# A nanobody against an Acetobacter HotDog ACOT-type protein

The target was a HotDog ACOT-type domain-containing protein from Acetobacter.

Target sequence: MQTAPVGDVTIRVIAMPENTNPAGDIFGGWIISQMDLAAGSVATQRARAKTVTIAMDAVSFHAPVAVGDELTVYTSIGKIGRTSLTINIEAWARPRRDPGLRLVTKGRFVFVAVDENNKPTPVPEQV

Starting nanobody, numbered sequentially along the chain: QVQLVESGGGLVQAGGSLRLSCAASGRFSRIKTMGWFRQAPGKERDIVAAILWEDGITYYADSVKGRFTISRDNAKNTVYLQMNSLKPEDTAVYYCNARIFGKGGPPFDSSWGQGTQVTVSS

Predicted starting complex, target first:
Amino acid sequence: MQTAPVGDVTIRVIAMPENTNPAGDIFGGWIISQMDLAAGSVATQRARAKTVTIAMDAVSFHAPVAVGDELTVYTSIGKIGRTSLTINIEAWARPRRDPGLRLVTKGRFVFVAVDENNKPTPVPEQV
Amino acid sequence: QVQLVESGGGLVQAGGSLRLSCAASGRFSRIKTMGWFRQAPGKERDIVAAILWEDGITYYADSVKGRFTISRDNAKNTVYLQMNSLKPEDTAVYYCNARIFGKGGPPFDSSWGQGTQVTVSS
């Protein structure tokens, strides 16, 4: 069982009632959207270009998120192809009254860098 | 709920061709992306090719570029992968993947097919 987050803090946000499904649980789609925003930010910064999410892999939910929990999204850059970036993502929750972190979900999102004509463009080498 | 059904895998000699297909069915409003991943024994699953449904933007892994072609049939909610000039290193289970908008809800759920085996003999 993983005991600590892997990656850099990219988003930290409090789950609010507006993020719930009709049953009152925090909506999994909202959590995925936070992961996409975080990974997209990292991908765009690294590519120095617009990026589009082309695929989401290995997304699984390990724990629920309650209203008031602090959701922290950790990212790390994985594979970089000629025009693509794979971003590893972990979403962790801290209950508002407790110090412990719980792994909520992990994923790998693939982004394609695109130019102003929406054509794939090379990811620059890191200097 | 979305169901993805792959077909077209099998055993083929190096240099040969196969065509994979994957049809999406069930309750959803629209497809955002569809594509193919593959997983060889002992390796992580990795992207092969994908297509952004609305815009037609395609992506290919460097290892398959020029040999594989992804295409779609919008009317059938079906994605295809034409695999030409196959090599033994293309041997893997190929998985269809789709990002699909739910009815009336926020975007995207990620759905996976069951996988289809592709084996390329030398």
């Amino acid at each position: 069982m993983q005991t600590a987050p892997v990656g850099d803090v990219t988003i930290r946000v409090i789950a609010m009632p507006e993020n719930t499904n009709p049953a009152g649980d925090i909506f999994g789609g909202w959590i995925i959207s936070q992961m996409d925003l975080a990974a997209g930010s990292v991908a765009t910064q690294r590519a120095r270009a617009k990026t589009v999410t082309i695929a989401m892999d290995a997304v699984s939910f390990h724990a629920p998120v309650a209203v008031g929990d602090e959701l922290t999204v950790y990212t790390s850059i994985g594979k970089i192809g000629r025009t693509s970036l794979t971003i590893n993502i972990e979403a962790w929750a801290r209950p508002r009254r407790d110090p412990g972190l719980r792994l909520v979900t992990k994923g790998r999102f693939v982004f394609v860098a695109v130019d102003e004509n929406n054509k794939p463009t090379p990811v620059p080498e890191q200097v | 709920q979305v169901q993805l059904v792959e077909s077209g895998g099998g055993l083929v000699q190096a240099g040969g061709s196969l065509r994979l297909s994957c049809a999406a069915s069930g309750r959803f409003s629209r497809i955002k992306t569809m594509g193919w991943f593959r997983q060889a024994p002992g390796k992580e699953r990795d992207i092969v090719a994908a297509i952004l449904w609305e815009d037609g933007i395609t992506y290919y892994a460097d290892s398959v570029k020029g040999r594989f072609t992804i295409s779609r049939d919008n009317a059938k909610n079906t994605v295809y992968l034409q695999m030409n000039s196959l090599k033994p290193e293309d041997t893997a289970v190929y998985y269809c993947n789709a990002r699909i908008f739910g009815k009336g809800g926020p975007p995207f759920d990620s759905s996976w097919g069951q996988g289809t085996q592709v084996t390329v003999s030398s």

All structures and outcomes here were computed, not measured, and real binding may differ.

## CDR1 and CDR2

The first mutant combined Thr33→Ala and Ile57→Leu and was predicted to stick just as before. In CDR1, Thr33 had packed against target Ile54 and hydrogen-bonded to its backbone, whereas alanine only grazed it. In CDR2, residue 57 traded target Asn118 for Pro120. The starting design remained the parent.

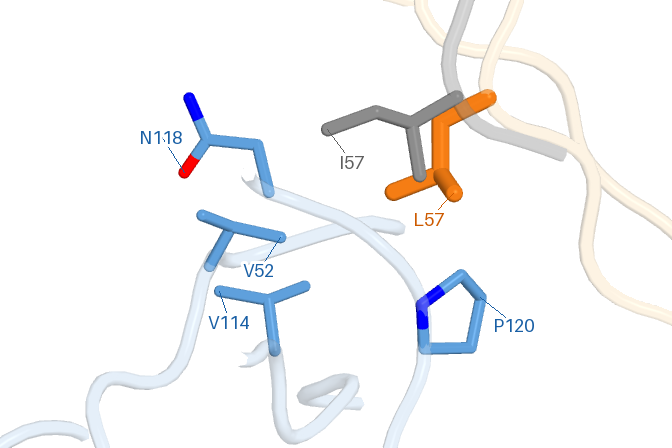
Ile57→Leu near target Asn118 and Pro120, with the old side chain gray, the new one orange and target residues blue. Dashes in these pictures mark polar contacts in a single prediction; the discussion ignores those that don't recur across predictions.

Compared with the parent, Ile57→Leu alone showed no change in predicted affinity and was not kept. Leucine again moved the contact from target Asn118 to Pro120, suggesting that either isomer suited this loop.

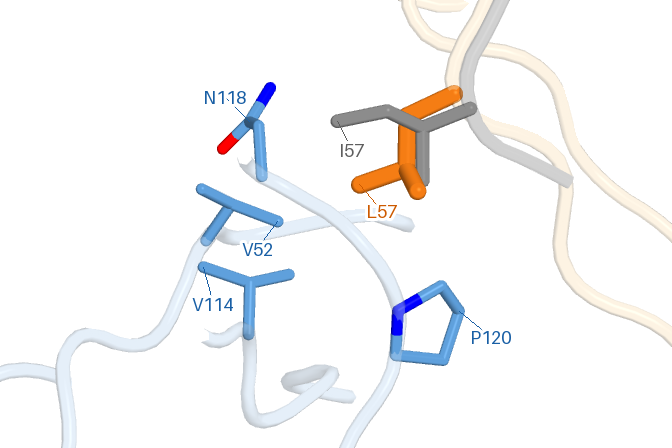
Ile57→Leu among target Val52, Val114, Asn118 and Pro120.

## CDR3 and CDR2 along the target's strand and helix

Adding Arg99→Phe and Phe108→Leu in CDR3 was expected to make binding no different. Phe99 still lay against target Thr53 and Met56 but could not replace arginine's hydrogen bond to the Thr53 backbone. Leu108 settled against target Asp36, while binder Pro106 left target Phe27. Gains and losses may have cancelled, and neither mutation was kept.

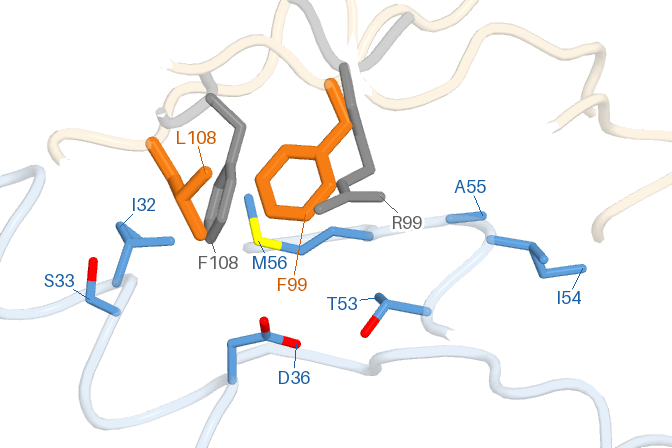
Arg99→Phe and Phe108→Leu near target Asp36, Thr53 and Met56.

With Leu52→Arg in CDR2, the binder gripped the target better in the model. Leucine had only brushed target Ile54, but arginine packed against target Val52, plausibly using the hydrocarbon stretch of its longer side chain. This mutant became the parent.

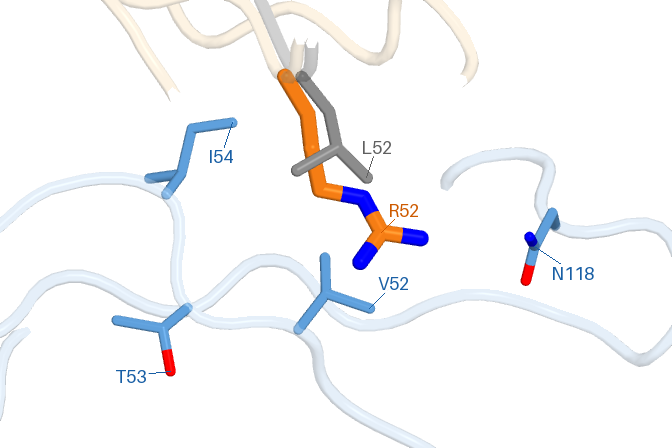
Leu52→Arg beside target Val52 and Ile54.

Together, Arg99→Ile and Ser110→Val made the binder stick more tightly in the prediction. Ile99 gave up the hydrogen bond to target Thr53 and packed on target Ala55 and Met56. Val110 also pressed against Met56, which serine had scarcely reached in this parent, and binder Phe108 gained target Ile32 and Ser33. Branched nonpolar side chains probably suited this greasy patch, though their contributions could not be separated. Both were carried forward.

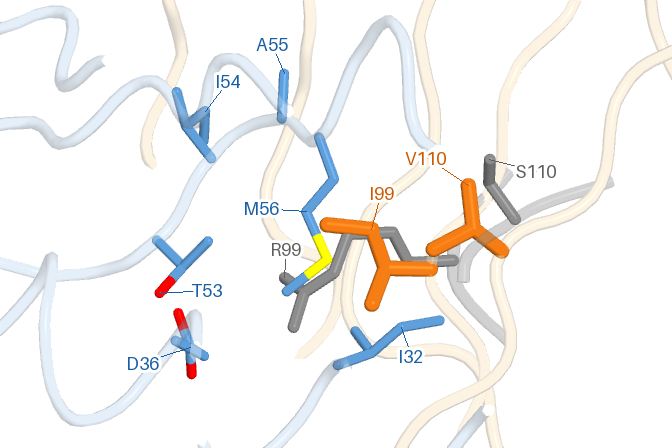
Arg99→Ile and Ser110→Val around target Ala55 and Met56.

Relative to the new parent, the mutant carrying Arg52→Thr and Gly104→Arg showed no change in computed affinity. Thr52 lost target Val52, Arg104 in CDR3 found no stable partner, and binder Pro106 left target Phe27 and Gly29. The contacts did not explain why these losses were tolerated, which cautions against treating Arg52 as essential. The parent stayed.

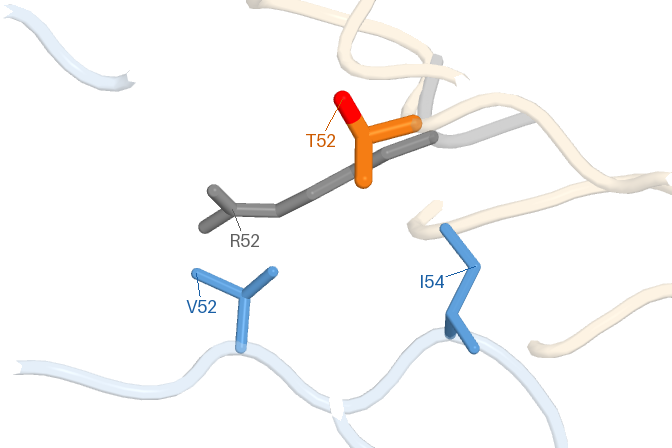
Arg52→Thr near target Val52 and Ile54.

Introducing Pro107→Phe and Phe108→Leu in CDR3 was expected to tighten binding. Proline had barely reached target Ser33, whereas Phe107 lay against target Phe27, Gly29 and Trp30, taking over from binder Pro106. Glycine's lack of a side chain can let a ring approach closely, here with aromatic neighbours.

Leu108 gave up phenylalanine's packing on target Ile32, Ser33 and Met56, but kept Asp36 and hydrogen-bonded to Ser33 through its backbone. Phe107 seemed the likelier contributor, although it was never tested alone. The pair joined the parent.

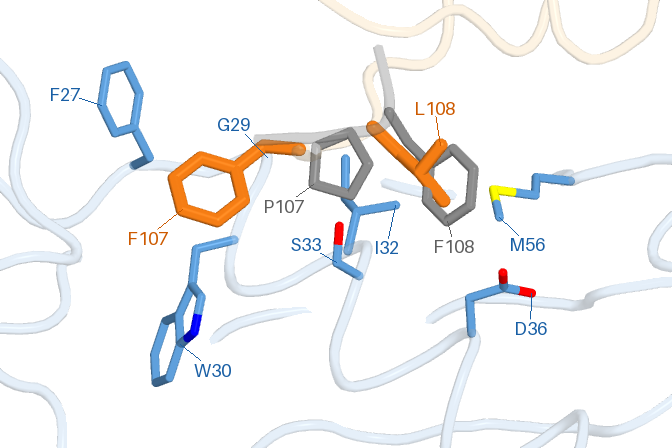
Pro107→Phe and Phe108→Leu against target Phe27, Gly29, Trp30, Ser33 and Asp36.

## The target's Pro120 loop and Met56 patch

With Ile57→Phe and Asp109→Met, the modelled grip worsened. Phe57 left target Asn118 for Val52, Val114 and Pro120, while Met109 in CDR3 made no lasting contact. Binder Asp62 gained a salt bridge to target Arg82, but Arg52 lost target Val52 and Thr33 lost its hydrogen bond. The ring may have crowded its neighbours, though either mutation could have been responsible. Both were dropped.

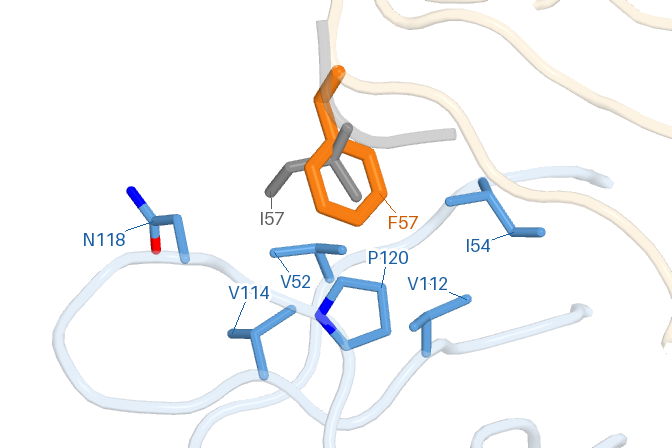
Ile57→Phe among target Val52, Val114 and Pro120.

Put simply, Asp109→Ser with Val110→His made the binder stick less tightly in the prediction. Serine, like aspartate, only skimmed target Ile32. His110 kept target Met56 but lost valine's contact with Ile32, perhaps because a flat, polar ring fitted poorly between them. However, both mutants that replaced Asp109 had now fared worse, so it may have mattered too. Neither change was kept.

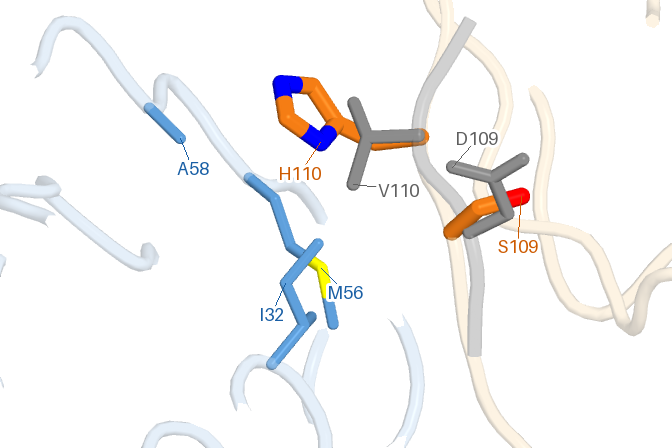
Val110→His and Asp109→Ser near target Ile32 and Met56.

Against the current parent, Thr33→Ala with Ile57→Leu again showed no change in predicted affinity and was set aside. Ala33 packed on target Ile54 without a hydrogen bond, and Leu57 exchanged target Asn118 for Pro120. Threonine's hydroxyl appeared dispensable.

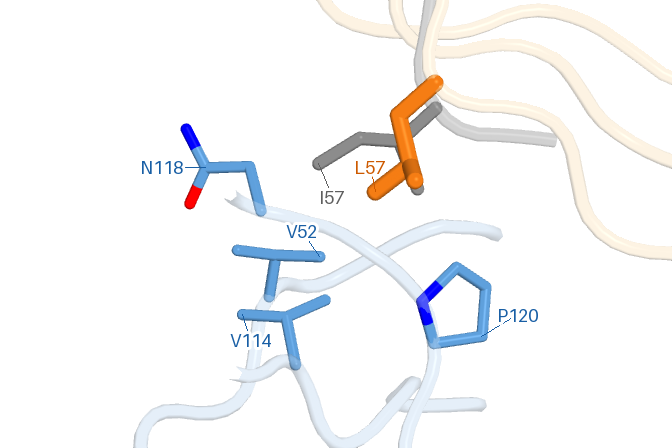
Ile57→Leu beside target Asn118 and Pro120.

Adding Ile99→Lys was expected to make binding far weaker. Lysine formed a salt bridge with target Asp36, hydrogen-bonded to and packed on Thr53, and kept Met56, but lost Ala55. Elsewhere, binder Tyr59 gained target Val110, and binder Lys65 moved away from the like charge of target Arg82.

These contacts looked favorable, but burying a charge strips away its water, a cost the new bonds may not have repaid. Arginine had served here earlier, though with a more spread-out charge and before the surrounding CDR3 became more nonpolar. Ile99 stayed.

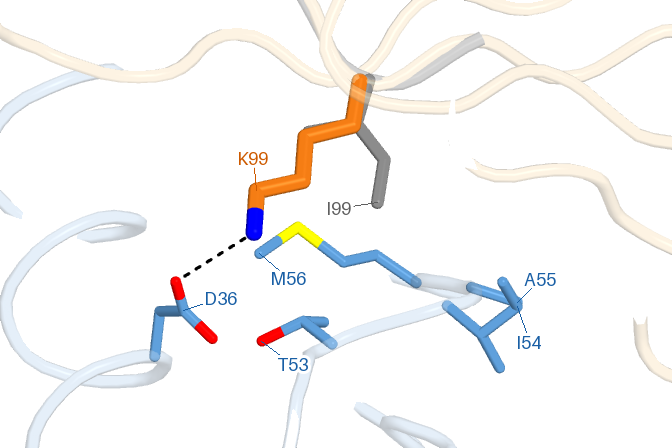
Ile99→Lys among target Asp36, Thr53, Ala55 and Met56.

With Ile57→Gln, the binder gripped less well in the model, and the mutation was dropped. Glutamine moved from target Asn118 to Pro120, and binder Thr33 lost its hydrogen bond. Both changes had been tolerated in earlier mutants, so the likelier cause was a polar amide in a largely nonpolar corner.

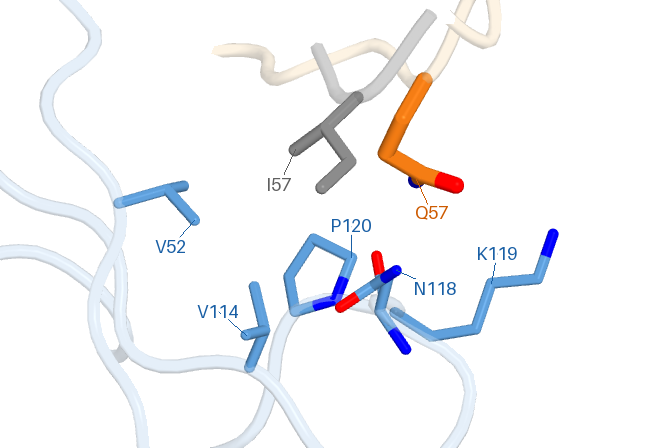
Ile57→Gln near target Val114, Asn118 and Pro120.

## The target's Trp30 patch and Asn118 loop

Asn97→Lys and Phe107→Asp, both in CDR3, were predicted to make the binder stick less tightly. Lys97 kept the hydrogen bond to the target Met56 backbone and added packing there. Asp107 retained target Gly29 and Trp30 but lost Phe27. In the framework, Tyr59's gain of target Val110 and the easing of Lys65's charge clash came with two losses: Phe37 left target Ala55, and Arg45 lost its salt bridge to target Asp57. Neither mutation could be singled out, and neither was kept.

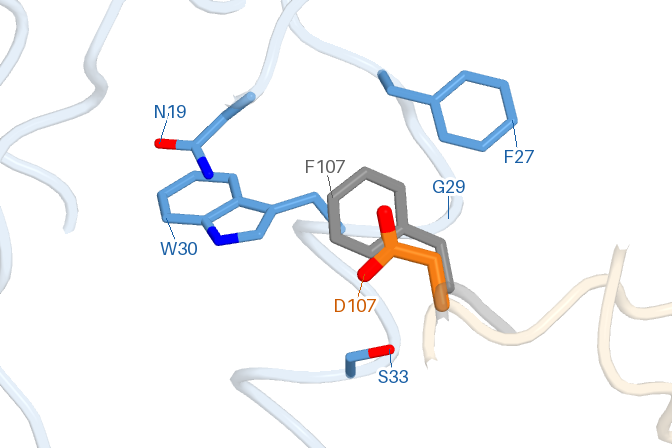
Phe107→Asp beside target Phe27, Gly29 and Trp30.

Compared with the parent, Asp55→Ser with Phe107→Asp showed a loss of computed affinity and was discarded. Ser55 in CDR2 lost aspartate's faint contact with target Asn118. Asp107 touched all three of phenylalanine's partners this time, suggesting that a carboxylate suited that aromatic surface poorly even when it reached. Binder Lys32 gained a salt bridge to target Asp36 and Arg52 a hydrogen bond to the target Thr53 backbone, while binder Thr33 and Asn97 lost their hydrogen bonds.

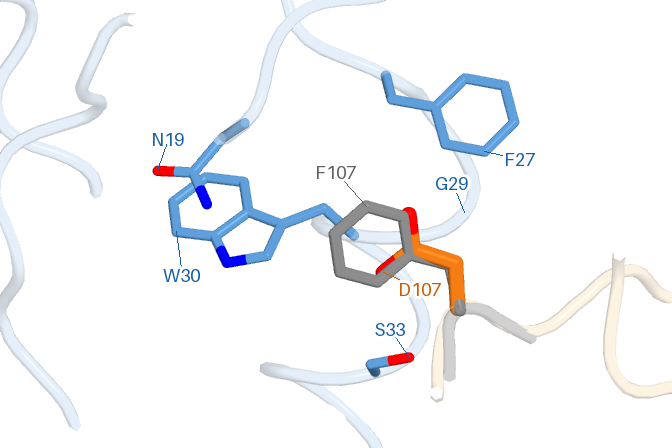
Phe107→Asp against target Phe27, Gly29 and Trp30.

Adding Asp55→Pro was expected to leave binding unchanged, and it was not kept. Proline packed against target Asn118, which aspartate had only grazed. The same Lys32 and Arg52 bonds appeared, and Asn97 again lost its own. Since Asp55 proved replaceable here, Asp107 looked the likelier cause of the preceding loss.

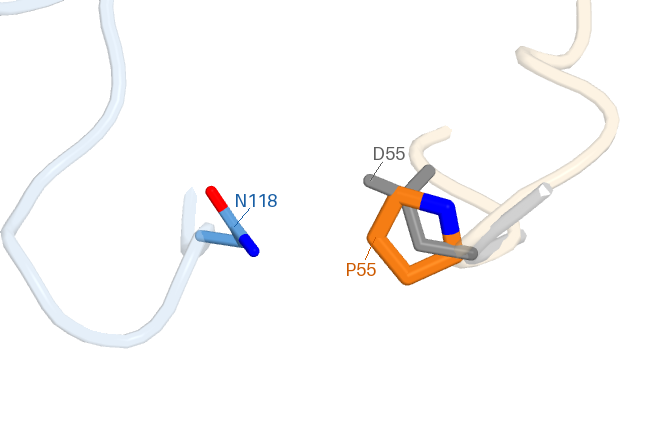
Asp55→Pro beside target Asn118.

With Ile57→Leu and Gly102→Asn, the modelled grip was about the same. Leu57 again swapped target Asn118 for Pro120, and binder Thr33 lost its hydrogen bond. Residue 102 in CDR3 made no persistent contact as either glycine or asparagine. The parent stayed.

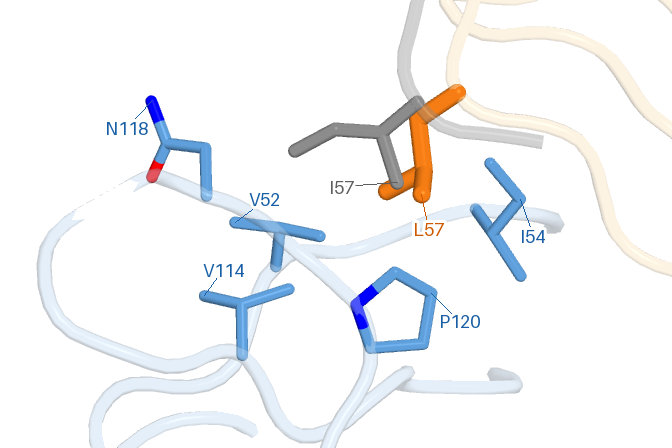
Ile57→Leu near target Ile54, Asn118 and Pro120.

## The whole interface

The best design carried Leu52→Arg, Arg99→Ile, Pro107→Phe, Phe108→Leu and Ser110→Val. It was predicted to bind far better than the starting nanobody, with a confidently modelled interface.

Final sequence: QVQLVESGGGLVQAGGSLRLSCAASGRFSRIKTMGWFRQAPGKERDIVAAIRWEDGITYYADSVKGRFTISRDNAKNTVYLQMNSLKPEDTAVYYCNAIIFGKGGPFLDVSWGQGTQVTVSS

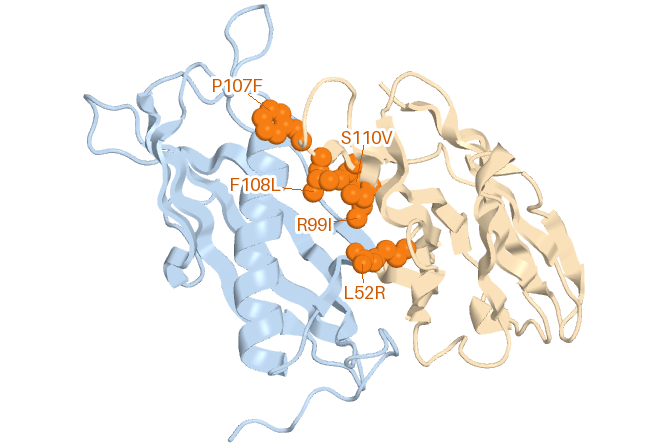
The final complex, with the target pale blue, the binder pale orange and the side chains that differ from the start as orange spheres.

For this target, the predictions favored nonpolar CDR3 side chains: branched Ile99 and Val110 over target Ala55, Met56 and Ile32, and an aromatic ring at 107 against target Phe27, Gly29 and Trp30, with Leu108 alongside. In CDR2 they favored isoleucine or leucine at 57, and arginine over leucine at 52, despite its proximity to target Lys50.

The best model also retained framework contacts that were never mutated: salt bridges from Glu44 to target Arg108 and from Arg45 to target Asp57, plus packing by Phe37, Ile47, Tyr59 and Trp112 across the target's strands.

The predictions argued most strongly against lysine at 99, and also against glutamine at 57. Paired mutations cast doubt on aspartate at 107, histidine at 110, lysine at 97, phenylalanine at 57 and replacing Asp109. Matching the target's nonpolar patches appeared to count for more than adding polar bonds.